The site on this target, a response regulatory domain-containing protein from Bacteroidota, poses a mixed chemical problem. Its methionine, leucine and phenylalanine side chains lie among polar and charged groups, so a binder has to cover the greasy surface while leaving those groups with partners or access to water.

The target sequence is: MTLSSYRVLIVDDNPTFAKALTMLIRSVLGAKLSVLDVATNGKEAIEKALKDERYNVIFMDVNMPEMDGIAATQIINRSLYRDTKIIAVSFLKDINTVKAMLESGAENFLYKDKLTIESIEKVFDISNKFEEKPL

The starting design is a helical minibinder of 86 residues: DEELKREVRRAIRRAEEESPGKGERAFAVALALEIDILKERFKERGEGDDPATVRIFNEAMDAIEDAFENGIPRSALIERIERILQ

The two are predicted to dock like this:
Amino acid sequence: MTLSSYRVLIVDDNPTFAKALTMLIRSVLGAKLSVLDVATNGKEAIEKALKDERYNVIFMDVNMPEMDGIAATQIINRSLYRDTKIIAVSFLKDINTVKAMLESGAENFLYKDKLTIESIEKVFDISNKFEEKPL
Amino acid sequence: DEELKREVRRAIRRAEEESPGKGERAFAVALALEIDILKERFKERGEGDDPATVRIFNEAMDAIEDAFENGIPRSALIERIERILQ
Repeated sequence: MTLSSYRVLIVDDNPTFAKALTMLIRSVLGAKLSVLDVATNGKEAIEKALKDERYNVIFMDVNMPEMDGIAATQIINRSLYRDTKIIAVSFLKDINTVKAMLESGAENFLYKDKLTIESIEKVFDISNKFEEKPL
Repeated sequence: DEELKREVRRAIRRAEEESPGKGERAFAVALALEIDILKERFKERGEGDDPATVRIFNEAMDAIEDAFENGIPRSALIERIERILQ
């Protein structure tokens, strides 16, 4: 029985990006991906993240039309006590937006046009595993 | 001639460059990301709502998802996208 399983939430109102990121995450995680959900706005993201479901990683789009990713990140980060990573994603190259997301509790910031297998592996700490104990 | 067709073909070339030797699923992922980048660029220029443009992006993404799920070779995926573009 695998103990390394991931519950992932993607928050983005762009269905094309959500589909592309889903495929990328599935390619990286394979059988380790237990749950992958999509929220299309900040309100839905807060509702999903604060239910009894526990996500390991949340990919949060910065630029959404209503409640933006900054506000949603602040709310989710203040409500979480566990090791949930919030990763900001954006096409925007604005340094002030990057700073705001990191100050809101995002662990890292990724540009949507620079995503790679390696950048996603780093989010899940897959490439840094040097030692596995036999069990 | 047509800018959208040229840009989709450029996206295909970029996806090939990003996935050499990485298998068919890696190509599908790379192409999906390139299509999203292109769609965002058209949206920023006020061209994202054109019905033909919306159709091409939606049909291309459907083709890419099908290729990812079913292990369709990149040559067959590219051929399907070319038919979408005409």

All structures and outcomes here are computed predictions about the interface, not measurements. Each trial makes one or more swaps in the template, the best binder so far, and only a trial predicted to be helpful is carried forward.

What happens with K22H/D36K/D62R/E65Q? On binder helix 2, D36 hydrogen-bonds to the target's N14 and F17 backbone and rests against its T16, F17 and F91. On helix 3, E65 forms a salt bridge with target K19, which D62 grazes, while the binder's loop residue K22 brushes target E118. The set is predicted to be very harmful, and the variant has no reliable placement. Lost polar partners and added positive charge near target K19 are plausible causes, though no single swap can be blamed.

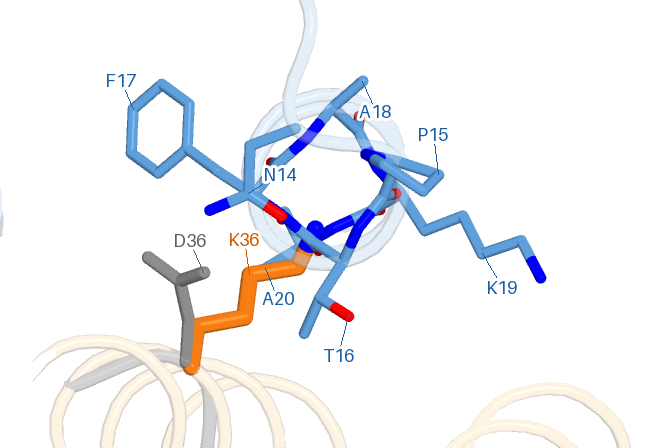
D36K is overlaid on the template's pose, with the old side chain gray, the new one orange and target residues, including N14, T16 and F17, blue. In every panel, a dashed line is a polar contact in that particular model; some don't hold up in repeat predictions, and the text doesn't count them.

How does M61F fare? M61, on binder helix 3, lies against target T16 and K19. The swap is predicted to be harmless, and the template keeps methionine. The ring retains both contacts and reaches target A20 and M23, but binder I64 loses M23, so gain and loss may cancel.

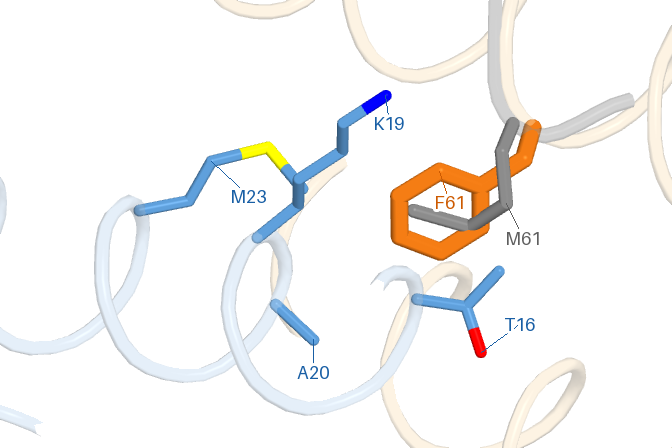
M61F is shown with target T16, K19, A20 and M23.

What does F68M do? The ring of F68, farther along binder helix 3, sits against target M23 and R26. This swap is predicted to be strongly harmful. No dependable bound arrangement emerges, so the idea that a flexible chain covers this patch less well than a flat ring remains an inference.

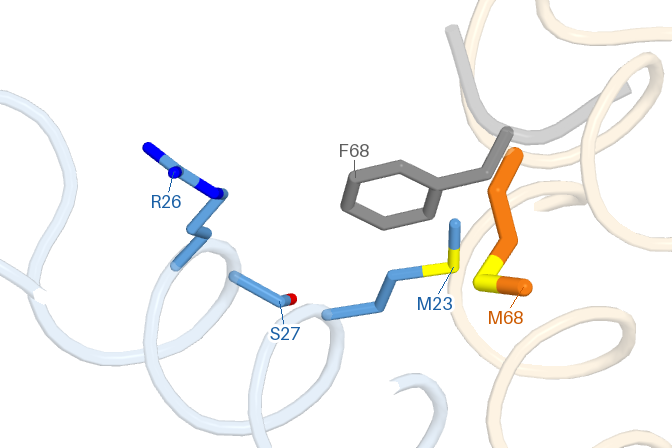
F68M appears beside target M23, R26 and S27.

What follows from A32Y/M61G/E65W/E69Q? A32, on binder helix 2, faces target A20, and binder M61 touches target T16 and K19. Binder E65 and E69 form salt bridges with target K19 and R26, respectively. Together the swaps are predicted to be very harmful, leaving the binder's position uncertain. Crowding by large rings, a helix loosened by glycine and the loss of charge pairs could each contribute.

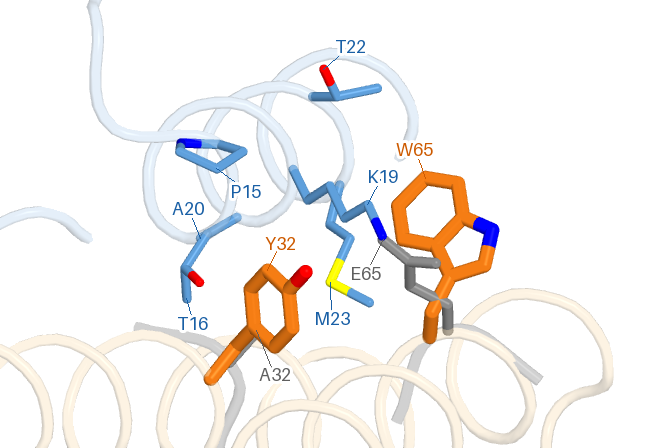
A32Y/E65W is shown with target residues including T16, K19, A20 and M23.

How does V29Q affect the design? V29, on binder helix 2, nestles against target M23 and L24. The prediction is that glutamine is highly harmful here. The complex cannot be modelled with confidence, perhaps because a longer, polar side chain fits poorly against these hydrophobic neighbours.

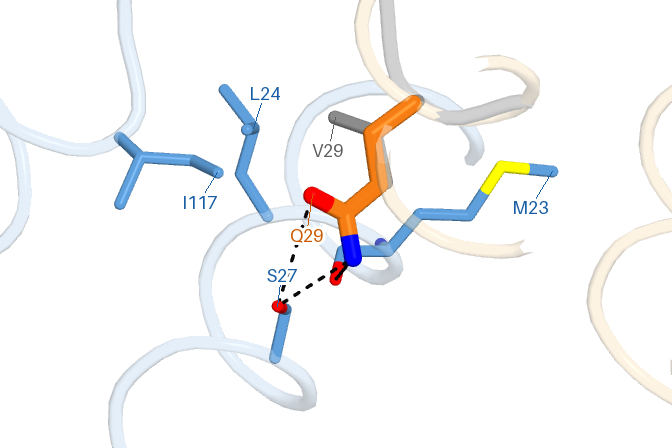
V29Q is drawn with target M23, L24, S27 and I117.

What about E40A? E40, on binder helix 2, leans on F91 in a target loop. The swap is predicted to be harmful. Alanine still touches that ring, so the contacts alone do not explain the result, although a methyl group probably covers less of it.

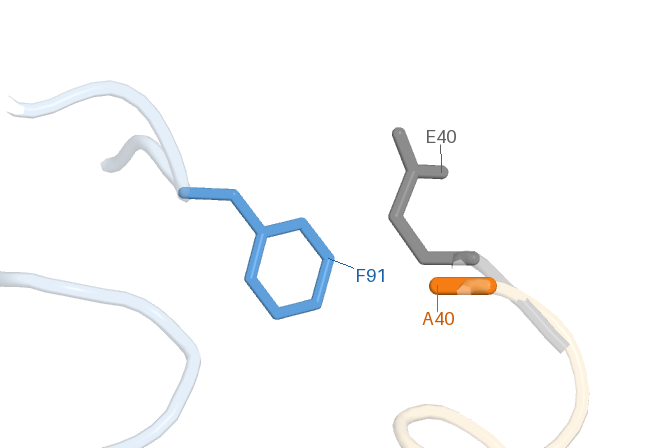
E40A is shown next to target F91.

What does V29A bring? The template's valine again starts out against target M23 and L24. This swap is predicted to be helpful, and A29 enters the template. Alanine keeps both neighbours, while binder A32 gains target M23, binder L33 trades target A20 for F17, and binder E40 gains a hydrogen bond to target N14. The smaller side chain seems to let helix 2 settle more snugly, which would also account for the poor showing of glutamine.

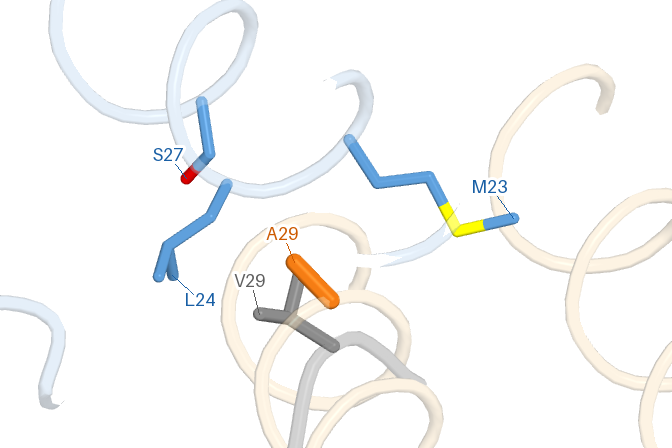
V29A appears with target M23, L24 and S27.

How does E18L turn out? E18, on binder helix 1, only skims target L115, T116 and I117. Leucine is predicted to be harmful. It keeps just a faint contact with target T16, so it may leave a greasy group exposed where a charged one was comfortable, though such light contacts explain little.

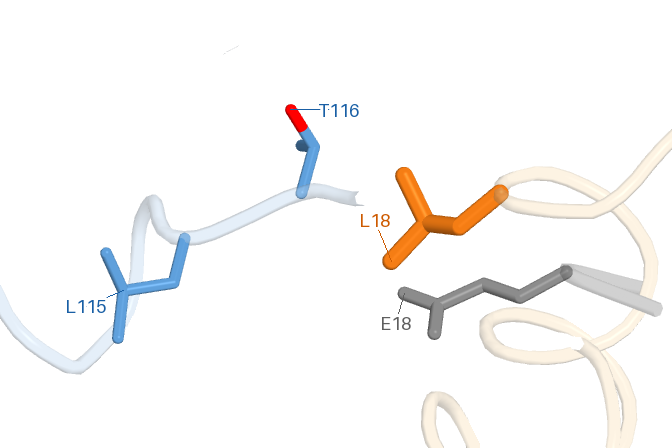
E18L is drawn near target L115 and T16's loop counterpart in residue type, T116.

What is the effect of K39A? K39, on binder helix 2, hydrogen-bonds to target T16. The swap is predicted to be harmless, and lysine stays in the template. Alanine makes no lasting contact, and the bond from binder E40 to target N14 also disappears. These bonds may add little because water can satisfy the same groups.

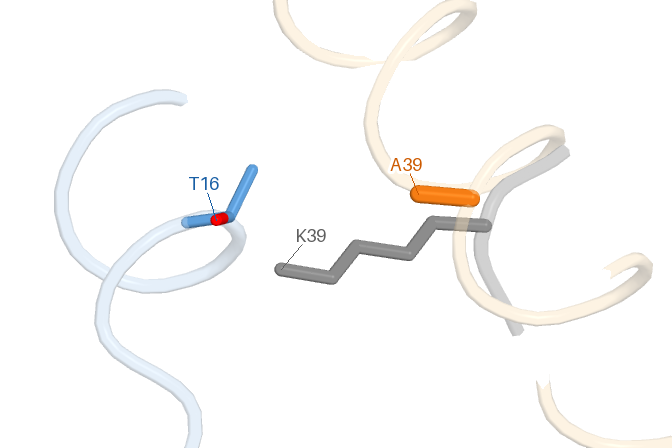
K39A is shown with target T16.

What comes of E18L/A29V/M61S/E65K? Binder E18 skims target L115, T116 and I117, and binder A29 meets target M23 and L24. M61 touches target T16, while E65 pairs with target K19 and contacts its M23. The combination is predicted to be severely harmful, with no trustworthy placement. It repeats an unfavorable swap, reverses a favorable one and sets lysine opposite lysine, but their shares cannot be separated.

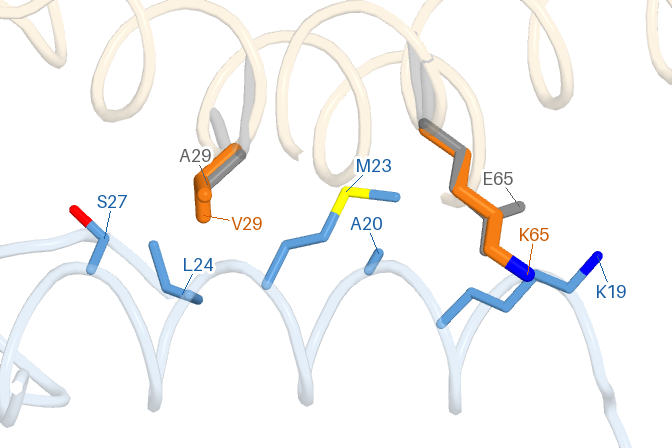
A29V/E65K is overlaid on the template's pose, with target K19, A20, M23, L24 and S27.

How does the design respond to A32V? Binder A32 now lies against target A20 and M23. Valine is predicted to be very harmful. It touches the same residues, but binder D36 loses its hydrogen bond to target N14, and binder I64 and E65 both lose target M23. The extra bulk probably acts as a wedge, disturbing contacts on both helices.

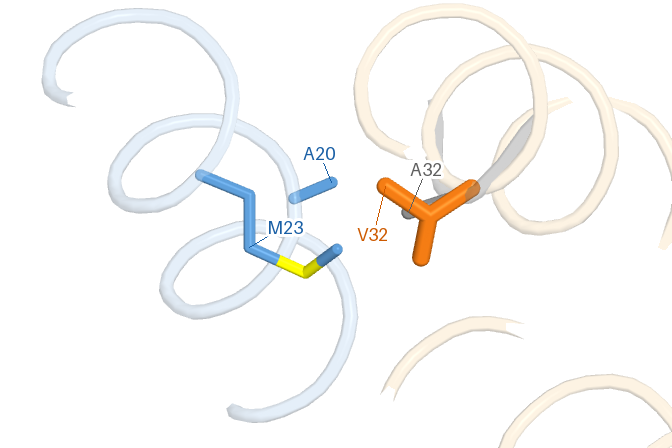
A32V appears against target A20 and M23.

What does E65R do? The binder's glutamate forms a salt bridge with target K19 and touches target M23. Reversing its charge is predicted to be strongly harmful. There is no reliable structure to inspect, but replacing attraction to that lysine with repulsion is a likely cause.

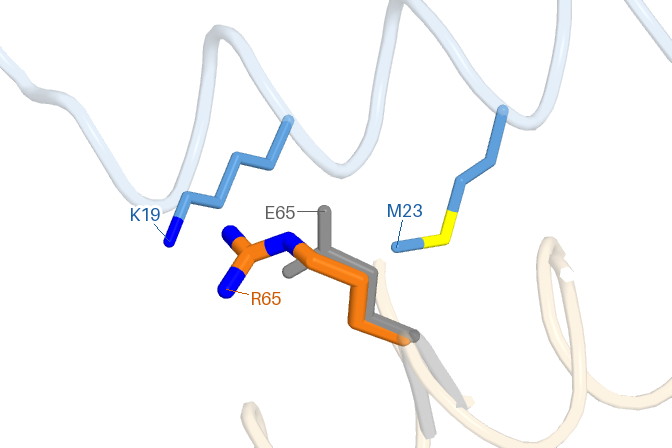
E65R is overlaid on the template's pose beside target K19 and M23.

How does R25Q/A26N/D36L/E40Y, all on binder helix 2, fare? R25 sits near the like-charged target R26, and binder A26 grazes target S27 and I117. D36 touches target T16 and bonds to its N14 and F17 backbone, while E40 bonds to target N14 and rests on its F91. The set is predicted to be very harmful. Binder Q25 brushes target S27 and binder N26 hydrogen-bonds to it. L36 and Y40 keep their predecessors' packing without the hydrogen bonds, and binder L33 loses target F17. Leucine may cover a backbone amide while denying it a partner, though this trial does not isolate that effect.

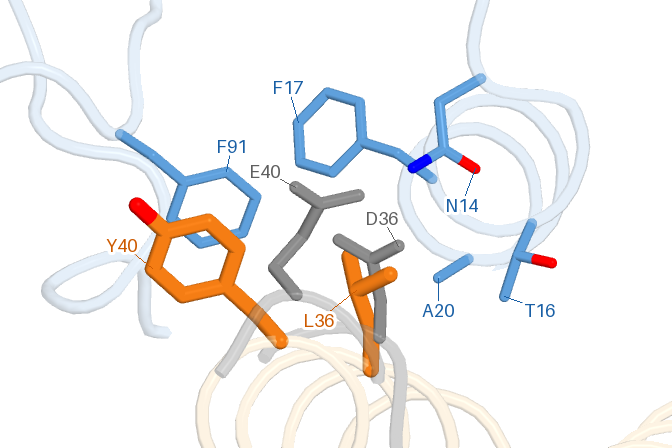
D36L/E40Y is shown with target N14, T16, F17, A20 and F91.

What happens with F68D? The binder's ring covers target M23 and R26. Aspartate is predicted to be harmful. It touches target M23 but forms no salt bridge with R26, while binder E69 loses its own bridge to that arginine and binder E65 loses target M23. Taken with F68M, this suggests that the ring's shape matters, although the contacts do not explain why methionine costs more.

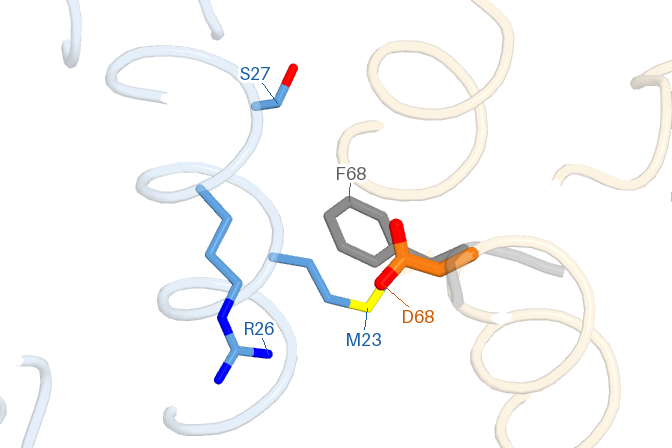
F68D is drawn with target M23, R26 and S27.

What about E40H? Binder E40 hydrogen-bonds to target N14 and lies against target F91. The swap is predicted to be helpful, and H40 joins A29 in the template. Histidine gives up the hydrogen bond and keeps the F91 contact. Its compact ring may suit that aromatic surface better than glutamate or alanine does; tyrosine, tried only alongside other swaps, cannot be judged separately.

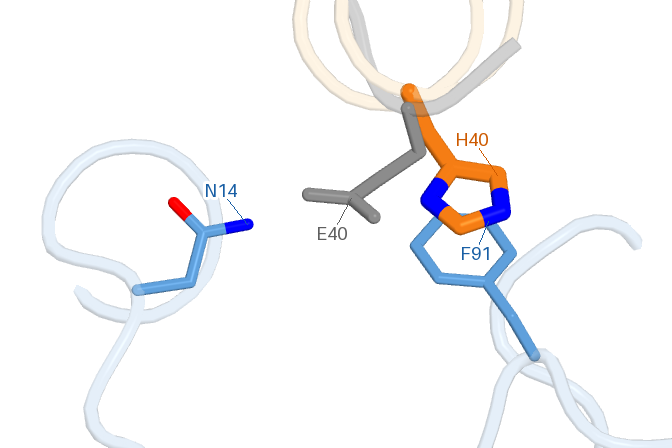
E40H appears with target N14 and F91.

How does E65Y turn out? Binder E65 touches target K19 and M23 and pairs with the lysine's charge. Tyrosine is predicted to be harmful. It still lies against target K19, but the salt bridge is gone, and neither it nor binder I64 reaches target M23. A neutral residue costing less than arginine fits a preference for negative charge here.

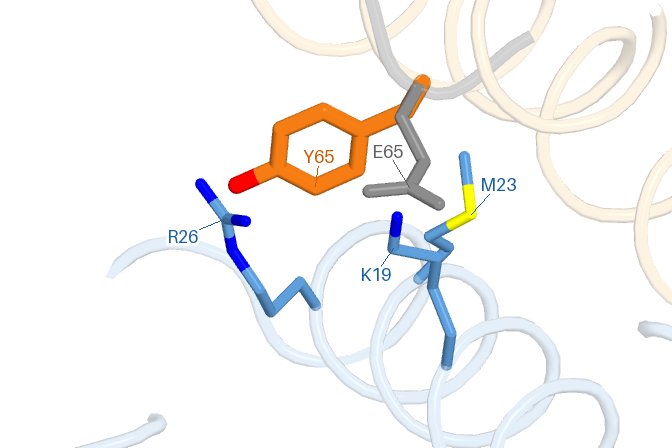
E65Y is shown with target K19, M23 and R26.

What is the effect of L33V? L33, on binder helix 2, contacts target F17 and L115. Valine is predicted to be harmless, and the template retains leucine. The shorter side chain meets target L24 instead, apparently exchanging one hydrophobic patch for another of similar worth.

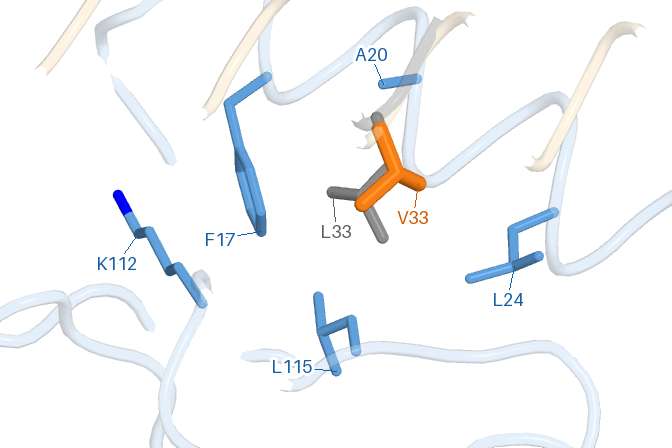
L33V is drawn among target residues including F17, L24 and L115.

What follows from E2D/R25K/A30M/D36S? Binder E2, on helix 1, and A30, on helix 2, have no persistent target contact, and R25 lies near the positive target R26. D36 touches target T16 and F17 and bonds to its N14 and F17 backbone. The set is predicted to be helpful, and all four swaps enter the template. Binder M30 reaches target T116 and I117, K25 merely brushes target S27, and D2 stays out of the interface. S36 loses the bond to target N14 but keeps the packing and the backbone bond. New hydrophobic contact and eased repulsion may both help, but no swap can be credited alone.

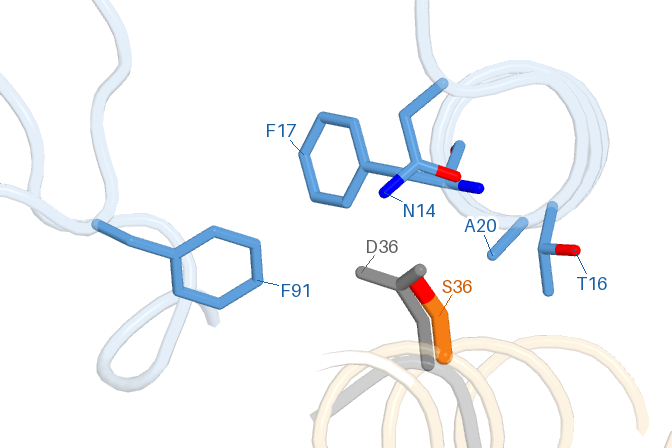
D36S appears with target N14, T16, F17, A20 and F91.

The best design overall carries E2D/R25K/V29A/A30M/D36S/E40H. It is predicted to be far better than the start, and its interface is modelled with confidence.

Its sequence is: DDELKREVRRAIRRAEEESPGKGEKAFAAMLALEISILKHRFKERGEGDDPATVRIFNEAMDAIEDAFENGIPRSALIERIERILQ

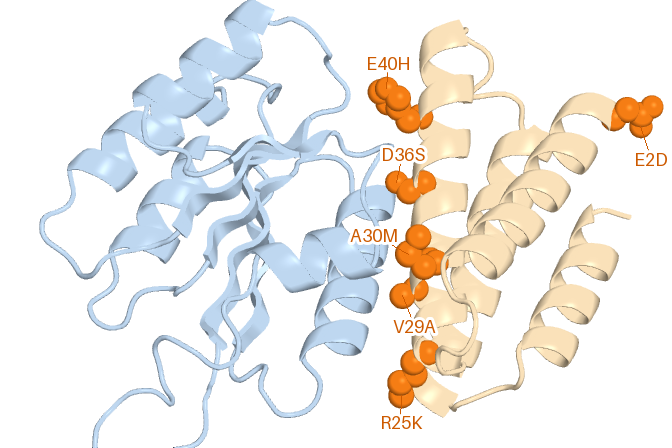
The whole final complex is shown with the target pale blue, the binder pale orange and the side chains that differ from the start as orange spheres.

Against this target, the predictions favor an interface carried by binder helices 2 and 3. On helix 2, they favor alanine at 29 and 32, close against target A20, M23 and L24, along with leucine or valine at 33 and histidine at 40 against target F91. Binder position 36 appears to suit a small hydrogen-bond acceptor for the target's F17 backbone, and methionine at 30 extends the contact to target T116 and I117, though both lessons rest on combined swaps.

On helix 3, the predictions favor glutamate at 65 opposite target K19 and phenylalanine at 68 over target M23 and R26. Binder I64 and E69 support this patch but are never varied alone, while position 61 tolerates phenylalanine and, back on helix 2, position 39 tolerates alanine. The changes to avoid are added bulk at 29 or 32, positive charge or tyrosine at 65, loss of the ring at 68, alanine at 40 and leucine at 18.